The target was the FKBP-type PPIase domain of trigger factor from Staphylococcus aureus.

Target sequence: GDTVNIDFSGSVDGEEFEGGQAEGYDLEIGSGSFIPGFEEQLEGMKVDEEKDVVVTFPEEYHAEELAGKEATFKTKVNEIKFKEVP

Starting minibinder sequence: SRRMRLEAALRALERVQADPKASTKEKIRVVANGFRVAVRNVASARLKRLAQQRQGPFSMSLYKMFKSEVEEFLKRAIRQAMETLRLILANQ

Computed backbone of the complex, before any changes:
């Protein structure tokens, strides 16, 4: 699908966690490159719109204190690149 | 100054790379900071985009990383963050 350029910052229980931030990242919608449930929540967002995207860490996550916990990614769409597919 | 922030981030990466006692959590923190500093303190638009394209995959891969794979991943991430900072310093 389409590619969105996003900034995101992740937090758990109101505390930002290390490694959960990026600026200007190009994410292809439908690629499955990020956490299940993340990409679906970006659908319909407009350029410059911000949204709190809620997802859950995998149970096998390397940081035991985060495994299985709900994370909130404060996400801003900077640009939308539409994929031309007939 | 931007140069001082870039150099400090690079030095922190060098320290954790050389420290056999550095924890996984500390390595993550230092790498994450390295990419953040690179993205925010680079003057060149081309190099900024390069740093952003390295920061995003680090965050995304780390989020999905199994415990058994994380240390090798972090070794590569440390090297990439250092390379990115050195490239920016060489060009500013």
């Amino acid at each position: 699908g389409d590619t969105v350029n996003i900034d995101f910052s992740g937090s758990v229980d109101g505390e930002e966690f290390e490694g959960g931030q990026a600026e200007g990242y190009d994410l292809e919608i439908g690629s499955g490159s990020f956490i299940p449930g993340f990409e679906e929540q970006l659908e319909g967002m407009k350029v410059d719109e911000e949204k709190d995207v809620v997802v859950t860490f995998p149970e096998e996550y390397h940081a035991e204190e985060l495994a299985g916990k709900e994370a909130t990614f404060k996400t801003k769409v900077n640009e939308i690149k539409f994929k031309e597919v007939p | 100054s931007r140069r001082m922030r870039l150099e400090a981030a690079l030095r922190a990466l060098e320290r954790v790379q050389a420290d056999p006692k550095a924890s996984t959590k500390e390595k993550i923190r230092v790498v994450a900071n390295g990419f953040r500093v690179a993205v925010r303190n680079v003057a060149s638009a081309r190099l900024k985009r390069l740093a952003q394209q390295r920061q995003g995959p680090f965050s995304m891969s780390l989020y999905k990383m199994f415990k058994s794979e994380v240390e090798e991943f972090l070794k590569r991430a440390i090297r990439q963050a250092m390379e990115t900072l050195r490239l920016i310093l060489a060009n500013q």

All structures and binding changes described here were predicted by computation, not measured.

The first variant carried Arg40Tyr + Leu62Ser + Tyr63Leu. Binder Arg40 had formed a salt bridge with target Glu23, and Leu62 had rested against target Gly19 and His62. Tyr63 had nestled among target Phe34, Ile35, Phe57 and Phe73, hydrogen bonding to the Phe57 backbone. The predicted effect on binding was strongly negative, so the starting design remained the baseline. No reliable binding orientation emerged, plausibly because a charge pair and considerable hydrophobic surface were removed together.

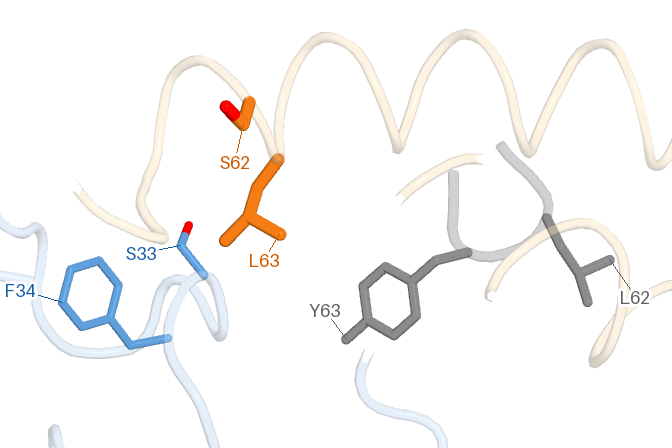
Tyr63Leu and Leu62Ser near target Ser33 and Phe34, with the old binder laid onto the new pose (old side chains gray, new ones orange, target residues blue). These views use one predicted model apiece and draw its polar contacts as dashes; some don't hold up in repeat predictions, and the text doesn't count them.

Next came Gln52Lys + Pro57Lys + Phe66Lys. In binder helix 3, Gln52 had touched target Glu23 and Gly24, and Pro57 target Tyr25, while Phe66 in the following loop had met target Glu60. Predicted binding was greatly improved, and this variant became the baseline. Lys52 kept the same partners, and the other two lysines only grazed the target. Binder Gln53 gained contact with target Tyr25, and Met65 a backbone hydrogen bond to target His62. Added positive charge may have suited this acidic surface, although no single substitution could be credited.

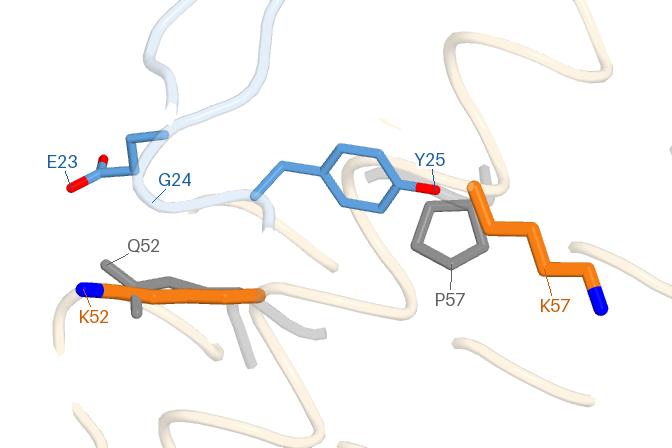
Gln52Lys and Pro57Lys beside target Glu23, Gly24 and Tyr25.

Lys52Thr + Gly56Val replaced the lysine lying against target Glu23 and Gly24 and a glycine that had skimmed target Phe8, Ala22 and Tyr25. In models of the complex, this variant bound far less favorably than the baseline and was dropped. Its placement was uncertain. Both new residues were beta-branched, which helices tend to disfavor, and valine may also have crowded the target.

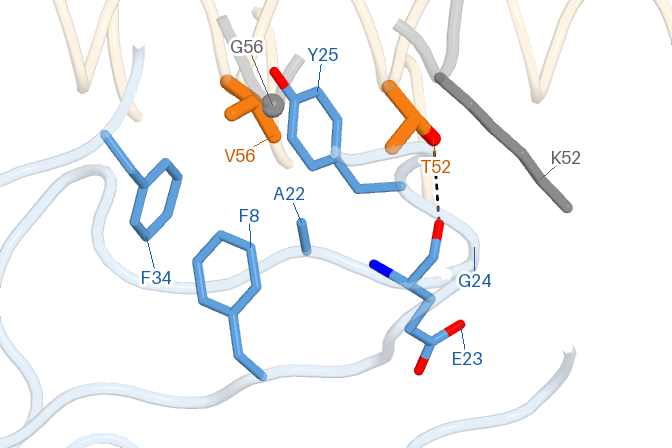
Lys52Thr and Gly56Val with target Phe8, Ala22, Glu23, Gly24 and Tyr25.

Val39Lys + Ser59Thr altered a helix 2 valine touching target Glu23 and a helix 3 serine that had contacted target Phe8 and hydrogen bonded to the target Gly19 backbone. Engineered into the baseline, the pair greatly loosened predicted binding and was discarded. Lys39 formed a salt bridge with target Glu23, and Thr59 added contacts with target Gly20 and Gln21. However, binder Arg40 lost its bridge to that glutamate, and Ile28 left target Glu18. The new interactions may have displaced more useful ones.

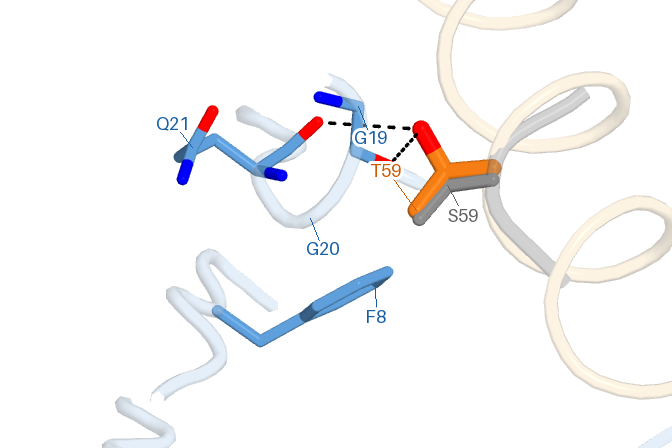
Ser59Thr among target Phe8, Gly19, Gly20 and Gln21.

In Arg15Lys + Pro20Lys + Lys48Leu + Tyr63Met, only the tyrosine had made steady contact, by then with target Ile35, Val55, Thr56, Phe57 and Phe73, including a hydrogen bond to the Thr56 backbone. The computed effect on binding was positive, and all four substitutions entered the baseline. Met63 settled among target Phe17, Gly20, Phe34, Ile35, Phe57 and Phe73, while binder Lys64 gained a hydrogen bond to the target Gly32 backbone. Flexible methionine probably fitted this aromatic pocket well, though the other substitutions could have contributed indirectly.

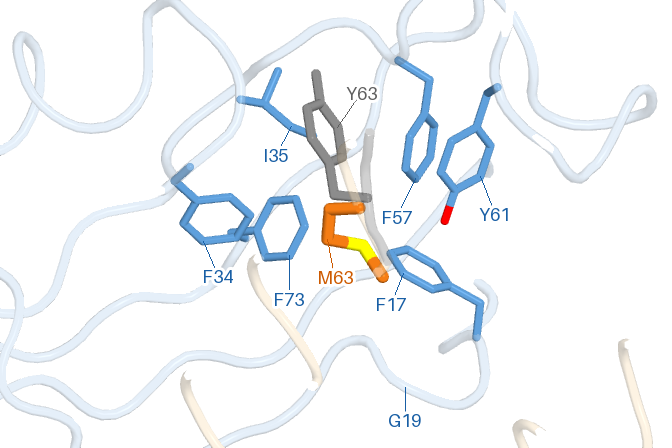
Tyr63Met with target Phe17, Phe34, Ile35, Phe57 and Phe73.

Val39His + Lys52Arg changed two binder residues that had leaned on target Glu23, with the lysine also reaching target Gly24. Predicted binding was essentially unchanged, and the baseline stood. Both replacements kept those partners, suggesting some tolerance at these positions. Elsewhere, binder Ser59 gained a hydrogen bond and Met60 lost some packing.

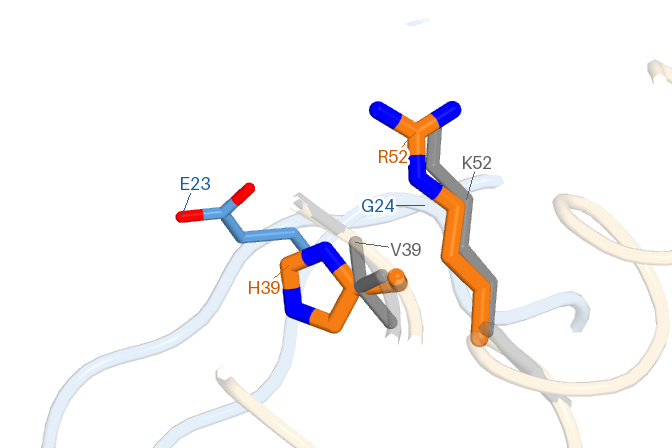
Lys52Arg and Val39His beside target Glu23 and Gly24.

Arg40Lys + Met63Leu exchanged the arginine paired with target Glu23 and the methionine in the target's aromatic pocket. The modelled variant bound less favorably than the baseline and was set aside. Lys40 preserved the salt bridge, but Leu63 lacked the contacts with target Gly20 and Phe34, and binder Lys64 lost its bond to target Gly32. Branched leucine may have adapted less readily to the pocket, but its effect was not isolated.

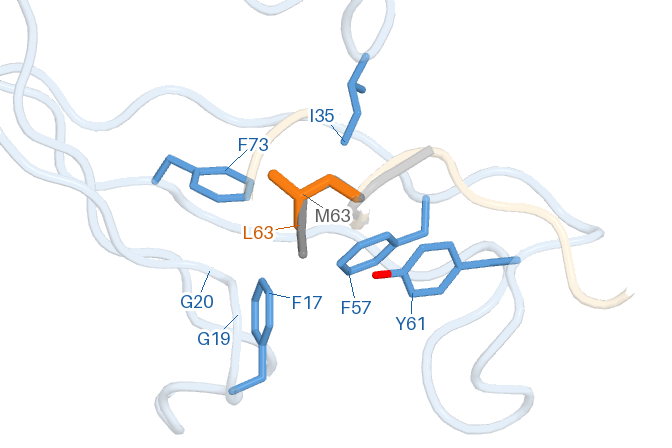
Met63Leu with target Phe17, Gly20, Ile35, Phe57 and Phe73.

Gln53Asn + Met63Leu combined the same pocket substitution with shortening of a glutamine that had touched target Tyr25 and Asp26 and hydrogen bonded to the latter's backbone. Introduced into the baseline, the pair sharply loosened predicted binding and was rejected. This time Leu63 retained all of methionine's partners, whereas Asn53 lost target Asp26 and only brushed Tyr25. The larger decline suggested that glutamine's reach mattered.

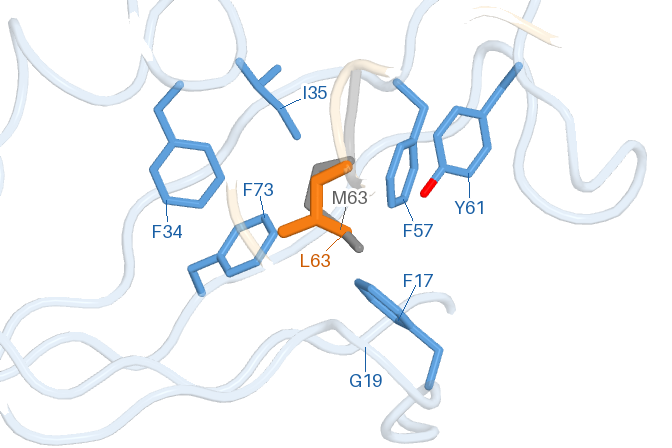
Met63Leu with target Phe17, Phe34, Ile35, Phe57 and Phe73.

Ser59Tyr + Met60Phe + Leu62Lys + Lys66His followed. Binder Ser59 had adjoined target Phe8 and Gly19, and Met60 had spanned target Phe8, Tyr25, Leu27, Ser33 and Phe34. Leu62 had lain against target Gly19 and His62, and Lys66 had paired with target Glu60. The predicted effect was strongly negative, and the baseline was kept. No dependable arrangement of the complex was found. Two added rings may have overfilled a closely packed region.

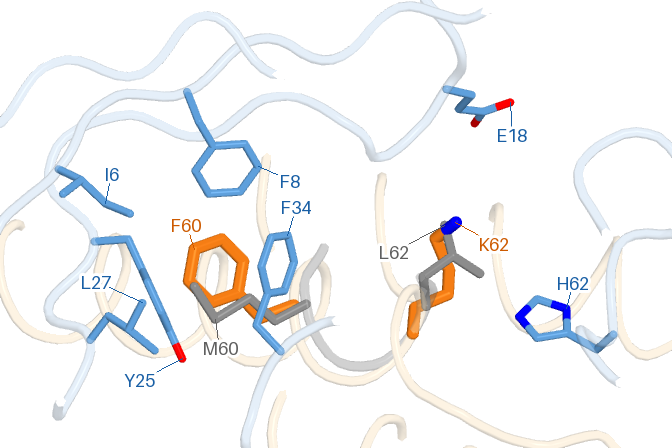
Met60Phe and Leu62Lys near target Phe8, Glu18, Tyr25, Leu27, Phe34 and His62.

The next variant was Gln55His + Met65Ile + Lys66Tyr + Val70Gln. Binder Gln55 had touched target Ala22 and bonded to the target Glu23 backbone, Met65 and Val70 had engaged target His62, and Lys66 had bridged to target Glu60. Computed binding was much weakened, and the variant was dropped. The binder shifted: His55 moved to target Glu18 and Gly19, Tyr66 lay on target Pro58 and Glu60, Ile65 lost steady contact, and Gln70 scarcely reached target His62. The lost hydrogen bonds may have helped set the earlier orientation.

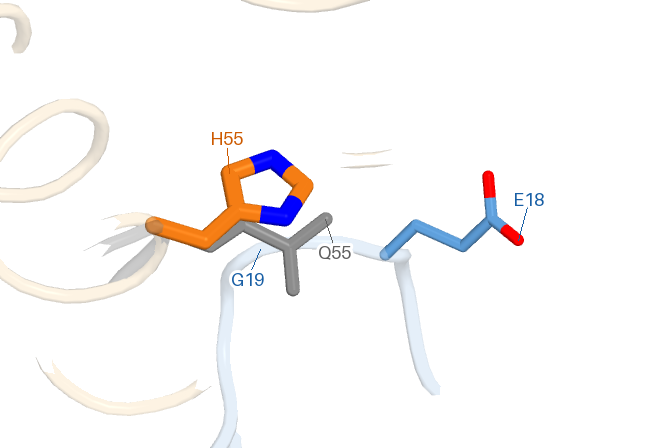
Gln55His near target Glu18 and Gly19, with the old binder laid onto the new pose.

Arg29Lys + Lys52Asn replaced a helix 2 arginine resting on target Glu18 and the lysine beside target Glu23 and Gly24. In the modelled complex, this variant bound more favorably and became the baseline. Lys29 kept its contact, while Asn52 still touched target Gly24 and hydrogen bonded to the Glu23 backbone. A short amide may have suited this exposed backbone, outweighing the lost salt bridge between binder Lys66 and target Glu60, although Lys29 could also have contributed.

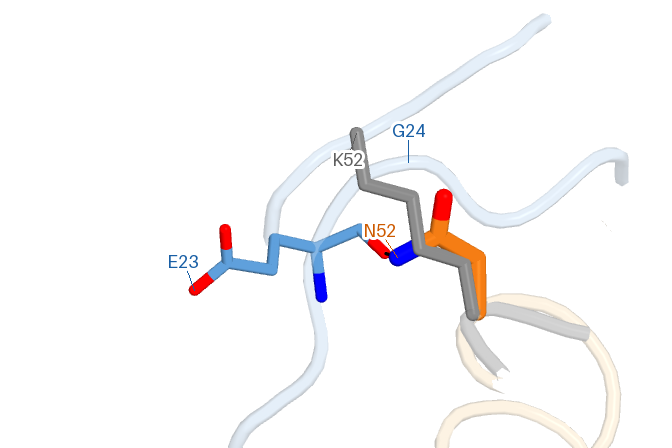
Lys52Asn beside target Glu23 and Gly24.

Thr24Ala + Asn52Lys + Gln53Met + Ser59Met changed a threonine that had grazed target His62 and three residues bonded to the target backbone, at Glu23, Asp26 and Gly19 respectively. Built into the baseline, the substitutions greatly loosened predicted binding and were discarded. The binder could not be placed reliably. Removing several hydrogen-bonding groups was a likely cause, perhaps compounded by extra bulk at position 59.

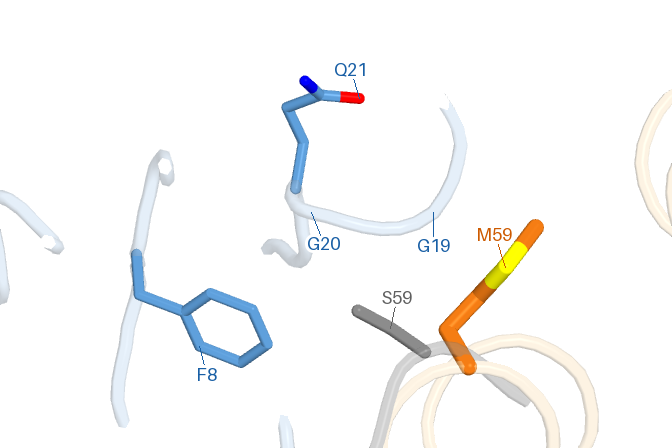
Ser59Met among target Phe8, Gly19, Gly20 and Gln21.

Then came Arg40Lys + Asn52Tyr + Lys64Asn + Lys66Asn. Binder Arg40 and Asn52 had held target Glu23, Lys64 had engaged target Gly32, Phe34 and Ile35, and Lys66 had touched target Glu60. The expected effect on binding was negative, leaving the baseline in place. Tyr52 hydrogen bonded to target Glu23, Asn64 bonded to the target backbone at Ser33 and Phe34, and Asn66 kept its neighbor. However, Lys40 made no steady contact and binder Met63 lost target Ile35. The new bonds apparently did not offset the lost salt bridge and packing.

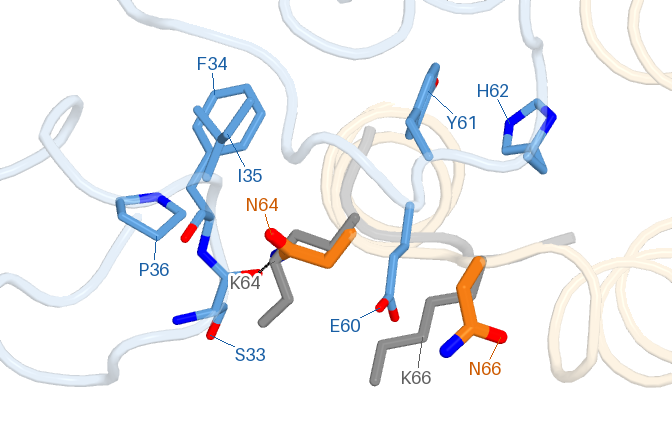
Lys64Asn and Lys66Asn near target Ser33, Phe34, Ile35, Glu60 and His62.

Thr24Ser + Lys57Glu + Lys66Pro altered two residues that had brushed target His62 and Tyr25 respectively, and the loop lysine against target Glu60. Predicted binding was about unchanged, and the baseline was retained. Ser24 made no steady contact, Glu57 rested on target Tyr25, and Pro66 skimmed target Glu60, Tyr61 and His62. Binder Arg49 gained a salt bridge with target Asp26 but also approached target Lys81, so gains and losses may have balanced.

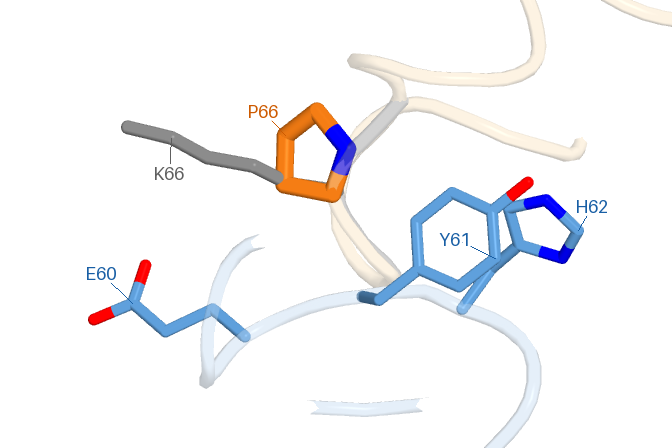
Lys66Pro beside target Glu60, Tyr61 and His62.

The best design overall therefore carried Arg15Lys + Pro20Lys + Arg29Lys + Lys48Leu + Gln52Asn + Pro57Lys + Tyr63Met + Phe66Lys. Its interface was confidently modelled, and its predicted binding was far better than that of the start.

Final sequence: SRRMRLEAALRALEKVQADKKASTKEKIKVVANGFRVAVRNVASARLLRLANQRQGKFSMSLMKMKKSEVEEFLKRAIRQAMETLRLILANQ

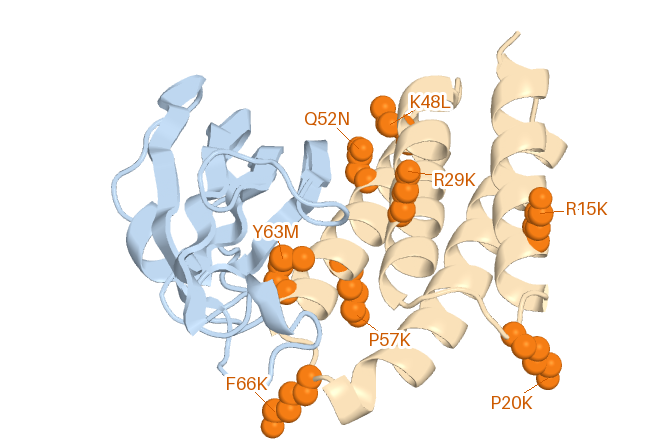
The whole final complex, with the target pale blue, the binder pale orange and side chains differing from the start as orange spheres.

Taken together, the predictions favored a hydrophobic center on binder helix 3: flexible Met63 in the target's phenylalanine-rich pocket, Met60 across target Phe8, Tyr25 and Phe34, and Leu62 against target His62. Around it, they favored polar side chains able to reach the target backbone, namely Asn52, Gln53, Gln55, a small Ser59 and Lys64. At the edges, basic binder residues Lys25, Arg36, Arg40 and Lys67 complemented target Glu65, Glu18, Glu23 and Glu64, while binder positions 57 and 66 appeared more permissive. The predictions argued against enlarging binder Gly56 or Ser59, shortening Gln53, placing leucine at position 63, or removing several polar anchors at once, although each of these was tested only alongside other substitutions.